# Side-chain swaps in an antibody against a bacterial Smr domain

The starting design is an antibody Fv sitting on a mostly helical face of a bacterial Smr domain-containing protein. Nothing here comes from experiment: the structures and the effects on binding are all computed predictions.

Target sequence: MRRNEHQSKRIKVQDEIRLRQLTVDEALFRLEQYLHDAFMAGLIQVIVIHGKGTGTLRRAIQKVLAEHPLVKSFRLGEYGEGGAGVTIVQLADK

Starting design: VH: QVQLQQPGAELVKPGASVKLSCKASGYDFTRAYMNWVKQRPGQGLEWIGNIFPAIGKTNYNEKFKRKATLTVDTSSSTAYMQLSSLTSDDSAVYYCVRRGYIFSPDDYWGQGTLVTVSA VL: DIVMTQAAPSVSVTPGESVSISCRSSKSVLLLDEYTMLYWFLQRPGQSPQLLIYRASNRASGVPDRFSGSGSGTAFTLRISRVEAEDVGVYYCLQTGVLPYTFGAGTKLELK

Numbering runs sequentially along each chain rather than following an antibody scheme. In CDR-H1, heavy-chain T30 and R31 hold the target's H36 and D37. Heavy-chain Y33 and the CDR-H2 residues F52, I55 and K57 gather around a target loop carrying P69 and L70. In CDR-H3, heavy-chain Y101 rests on the target's E32, and F103 on its D25 and L28. In CDR-L1, light-chain L32 and D33 meet the target's K63.

Each mutant is compared with the baseline, the best design up to that point.

## Heavy-chain Y101F

Y101F is predicted to be tolerated, with no real change, so the baseline stays. Phenylalanine still leans on the target's E32 and adds a backbone hydrogen bond to it. The tyrosine hydroxyl appears dispensable.

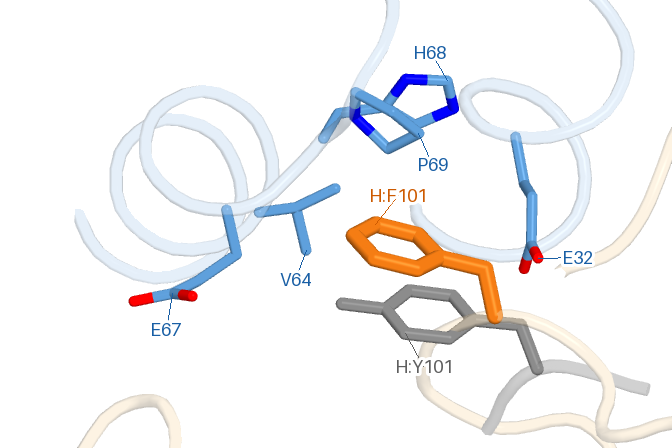
Heavy-chain Y101F near target E32 and V64, with the old side chain gray, the new one orange and target residues blue. In every panel, a dashed line is a polar contact in that particular model; only those that persist from model to model count as bonds in the text.

## Light-chain L31F and G97V

Together, L31F and G97V are predicted to be advantageous, and both enter the baseline. Leucine only grazes the target's E67, whereas phenylalanine lies against K63 and E67, perhaps covering their nonpolar stems. Light-chain L32 also gains target A60. Position 97, in CDR-L3, makes no lasting contact either way, but an indirect contribution remains possible.

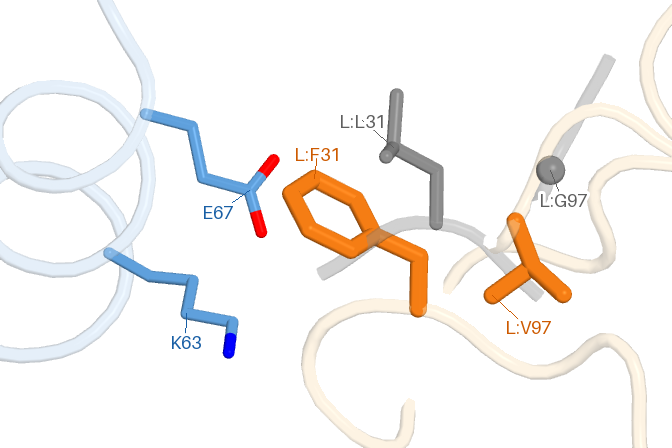
Light-chain L31F and G97V, with target K63 and E67.

## Heavy-chain F52V and light-chain L32W

Pairing F52V with L32W is predicted to be damaging. Valine keeps the target's P69 but loses L70, and heavy-chain I55 and K57 also leave P69. Tryptophan trades target A60 for E67 and makes a backbone hydrogen bond to K63. Contacts gained elsewhere apparently do not compensate, though neither swap can be singled out.

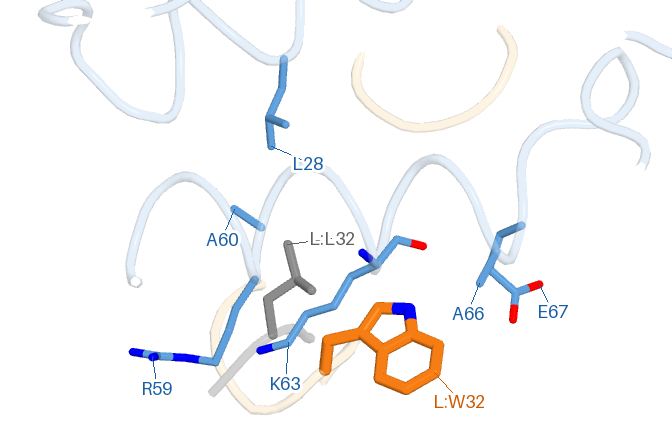
Light-chain L32W among target A60, K63 and E67.

## Heavy-chain Y101E and light-chain L32Y

Y101E with L32Y is predicted to be severely damaging. No reliable pose emerges, so only the old contacts offer clues. Glutamate replaces a ring beside the target's acidic E32, inviting repulsion, while tyrosine may crowd the leucine's place against target A60 and K63.

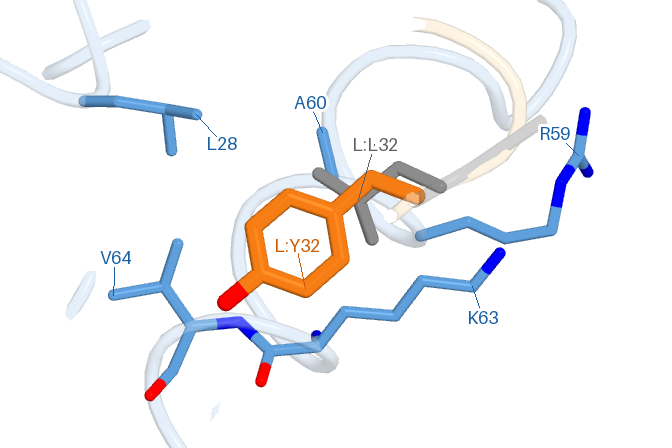
Light-chain L32Y near target A60, K63 and V64.

## Heavy-chain R31I and light-chain F31Y

The combination of R31I and F31Y is predicted to be damaging. Isoleucine still touches the target's H36 but gives up arginine's salt bridge to D37 and hydrogen bonds to Q33. Heavy-chain T30 also loses its backbone bond to H36. The tyrosine keeps its packing and adds a hydrogen bond to target E67, making the arginine's loss the likelier cause.

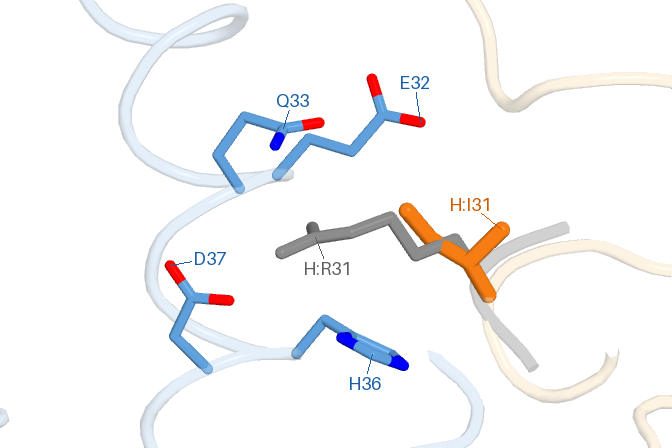
Heavy-chain R31I beside target Q33, H36 and D37.

## Heavy-chain F52W and K57R

For F52W plus K57R, the predicted effect is very damaging, and the complex cannot be placed with confidence. Both original residues rest on the target's P69, so enlarging them together may overfill that space.

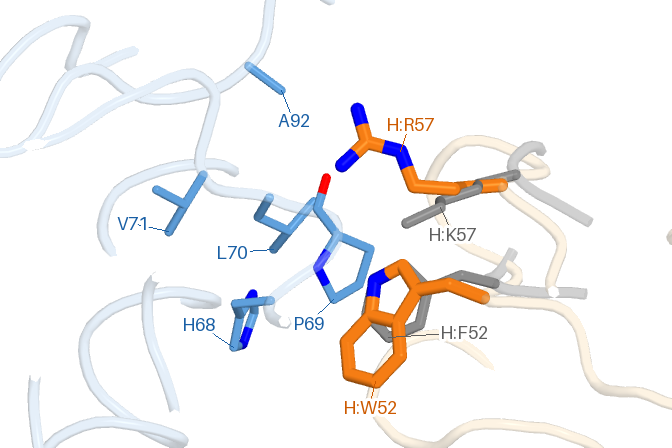
Heavy-chain F52W and K57R around target P69 and L70.

## Heavy-chain I55E

I55E alone is predicted to be severely damaging, leaving no dependable pose. Isoleucine sits against the target's F39, P69 and L70. A carboxylate there would probably shed water without finding a polar partner.

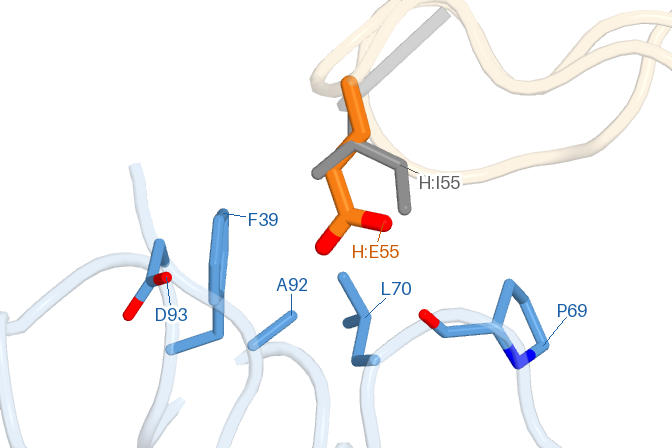
Heavy-chain I55E laid onto the earlier pose, with target F39, P69 and L70.

## Heavy-chain A54L and light-chain Y35V

A54L and Y35V are jointly predicted to be strongly damaging. Alanine only brushes the target's F39 and L70, while leucine presses on both and on M40. Valine, however, loses tyrosine's contact with target V24 and hydrogen bond to D25, and light-chain F31 leaves E67. Those losses could explain the result, but so could crowding by leucine.

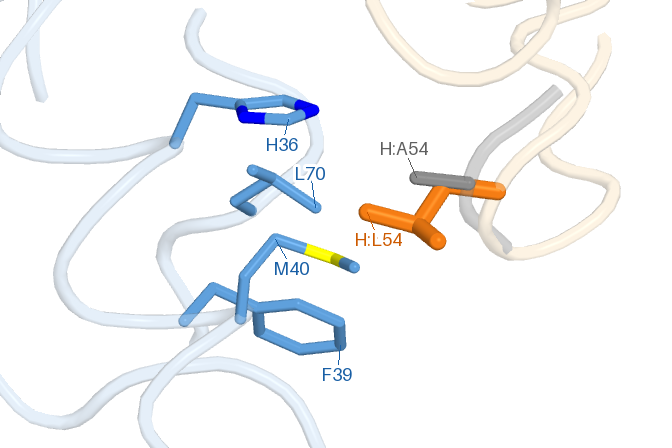
Heavy-chain A54L against target F39, M40 and L70.

## Heavy-chain G56S

G56S is predicted to be tolerated, making little difference, and is not kept. Neither residue at this CDR-H2 position engages the target steadily.

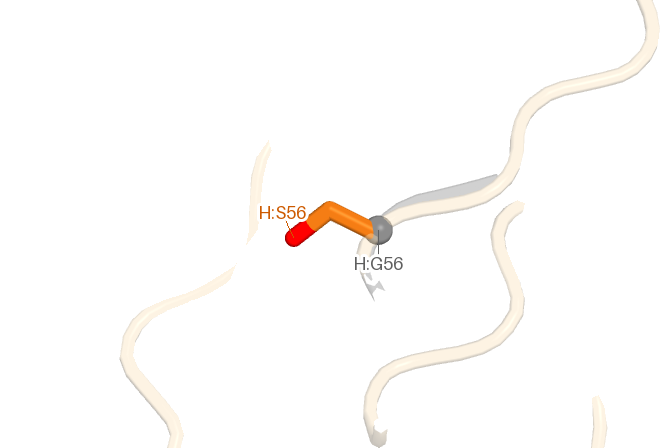
Heavy-chain G56S, with no target residue near enough to draw.

## Heavy-chain T30I

By itself, T30I is predicted to be very damaging, and the pose becomes uncertain. Threonine hydrogen-bonds to the target's H36 through both backbone and side chain. Isoleucine is similarly branched but bulkier and has no hydroxyl, suggesting that this small polar anchor matters.

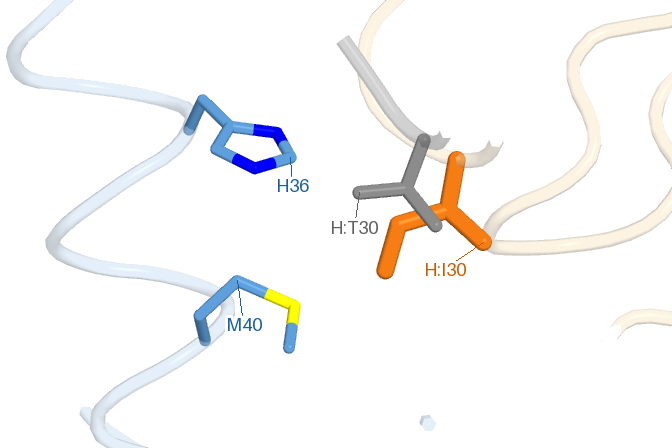
Heavy-chain T30I next to target H36 and M40.

## Heavy-chain F52A and light-chain F31G

F52A with F31G is predicted to be severely damaging, with no trustworthy placement. One ring covered the target's P69 and L70, the other its K63 and E67. Removing both presumably leaves gaps at separate parts of the interface.

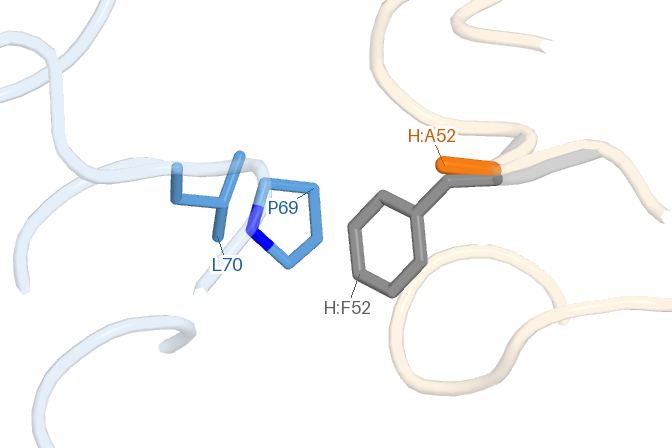
Heavy-chain F52A laid onto the earlier pose, with target P69 and L70.

## Heavy-chain K57R and Y101E

Combining K57R and Y101E is predicted to be strongly damaging. Arginine stays on the target's P69 and adds a hydrogen bond to its backbone. Glutamate loses target V64 and puts negative charge close to E32. Repulsion would fit both mutants carrying Y101E, although neither isolates it.

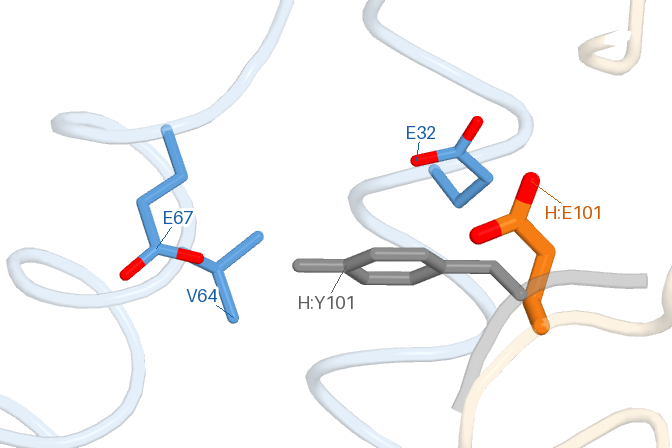
Heavy-chain Y101E near target E32 and V64.

## Heavy-chain R31M and light-chain Y35Q

The predicted effect of R31M plus Y35Q is very damaging, and no convincing pose is found. Methionine cannot reproduce arginine's salt bridge to the target's D37, and glutamine lacks the ring that lay on its V24. Either loss may matter.

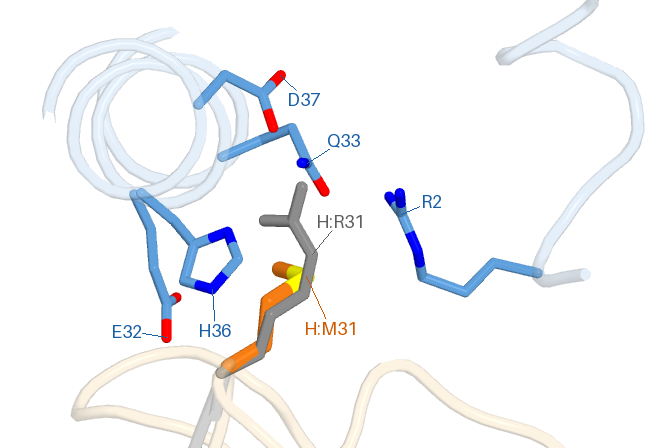
Heavy-chain R31M by target Q33, H36 and D37.

## Heavy-chain Y33V and F103I

Y33V and F103I together are predicted to be severely damaging, leaving the binding geometry unresolved. Tyrosine rested on the target's P69, and phenylalanine on its D25 and L28. Both replacements are shorter and branch next to the backbone, so they may fail to reach.

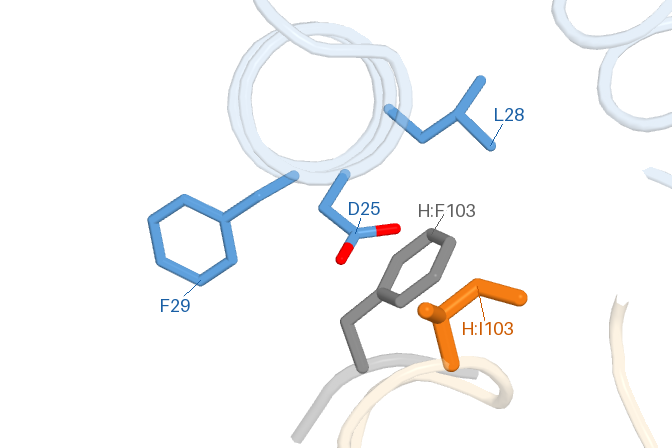
Heavy-chain F103I laid onto the earlier pose, with target D25, L28 and F29.

## Light-chain F31M and L32R

F31M alongside L32R is predicted to be strongly damaging. Arginine gains a salt bridge to the target's E67 and a backbone hydrogen bond to K63, but leaves A60. Methionine loses K63 and only skims E67. Light-chain Y35 also slips off target V24, and heavy-chain K57 off P69. The new polar bonds seem a poor trade for that packing.

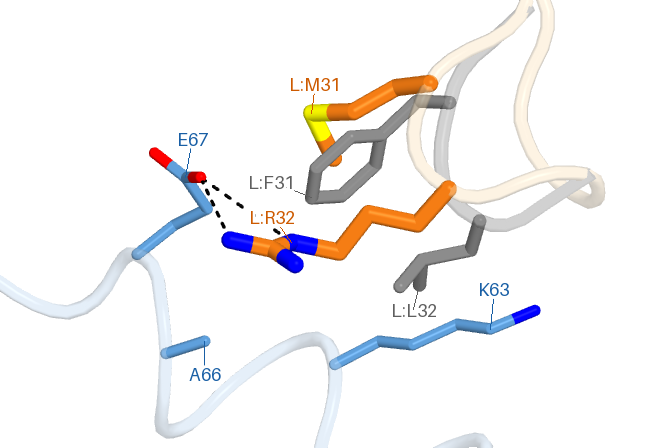
Light-chain L32R and F31M near target K63 and E67, with the old binder laid onto the new pose.

## Heavy-chain I55V and P105T

I55V with P105T is predicted to be advantageous, and the baseline takes both. Valine preserves the nonpolar contacts with target F39, P69 and L70. Position 105, in CDR-H3, has no stable contact before or after, and light-chain F31 loses target E67. The contacts do not explain the gain; removing proline might let the loop settle differently.

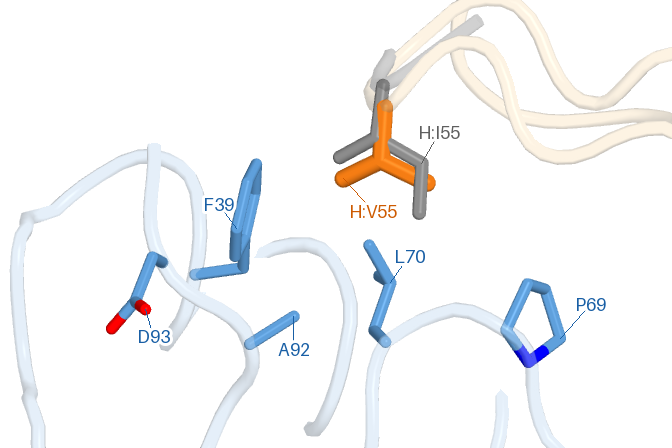
Heavy-chain I55V against target F39, P69 and L70.

## Heavy-chain F103L

On its own, F103L is predicted to be advantageous and joins the baseline. Leucine keeps the target's D25 and L28 but releases F29, which heavy-chain Y101 picks up while leaving V64. The smaller side chain may let CDR-H3 fit the helix better. Unlike the isoleucine tried earlier with Y33V, leucine branches away from the backbone.

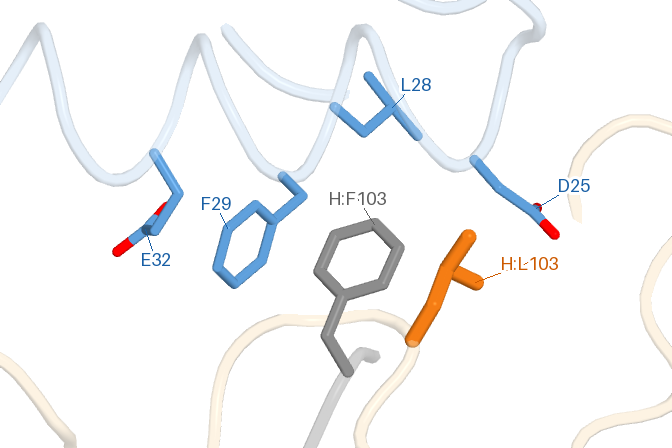
Heavy-chain F103L beside target D25, L28 and F29.

## Heavy-chain T30I and A54L

T30I plus A54L is predicted to be very damaging. Isoleucine touches the target's H36 and M40, and leucine its F39, M40 and L70, but threonine's hydrogen bonds to H36 are gone. As with T30I alone, their loss is a plausible cause, and extra nonpolar contact brings no rescue.

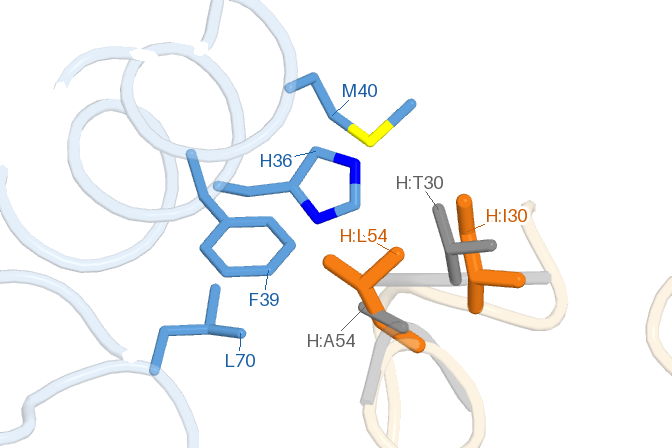
Heavy-chain A54L and T30I among target H36, F39, M40 and L70.

## The final design

The best design carries light-chain L31F and G97V with heavy-chain I55V, F103L and P105T. It is predicted to be strongly advantageous relative to the start, with a confidently modelled interface.

Final design: VH: QVQLQQPGAELVKPGASVKLSCKASGYDFTRAYMNWVKQRPGQGLEWIGNIFPAVGKTNYNEKFKRKATLTVDTSSSTAYMQLSSLTSDDSAVYYCVRRGYILSTDDYWGQGTLVTVSA VL: DIVMTQAAPSVSVTPGESVSISCRSSKSVLFLDEYTMLYWFLQRPGQSPQLLIYRASNRASGVPDRFSGSGSGTAFTLRISRVEAEDVGVYYCLQTVVLPYTFGAGTKLELK

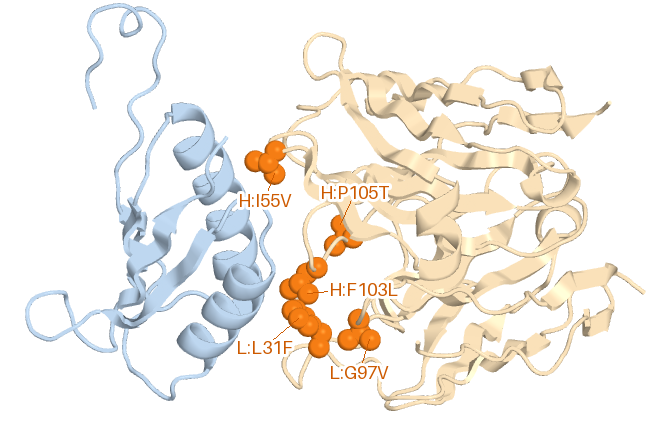
The final complex, with the target pale blue, the binder pale orange and side chains that differ from the start as orange spheres.

## What this target wants

At the target's H36 and D37, the predictions favor polar partners: threonine at heavy-chain 30 and probably arginine at 31. The patch of target F39, P69 and L70 suits a compact nonpolar residue at heavy-chain 55, supported by Y33, F52 and K57. Along target D25 to E32, they favor leucine at heavy-chain 103 and an aromatic ring at 101. Light-chain F31 and L32 cover target K63 and A60, with Y35 on V24, though the evidence for these comes from paired swaps.

The predictions argue against acidic residues at heavy-chain 55 and probably 101, and against exchanging heavy-chain T30's hydrogen bonds for bulk. Every mutant that resizes heavy-chain F52 or replaces light-chain L32 or Y35 also fares worse, always with a second swap present. An added contact is not enough to favor a swap when existing anchors are lost.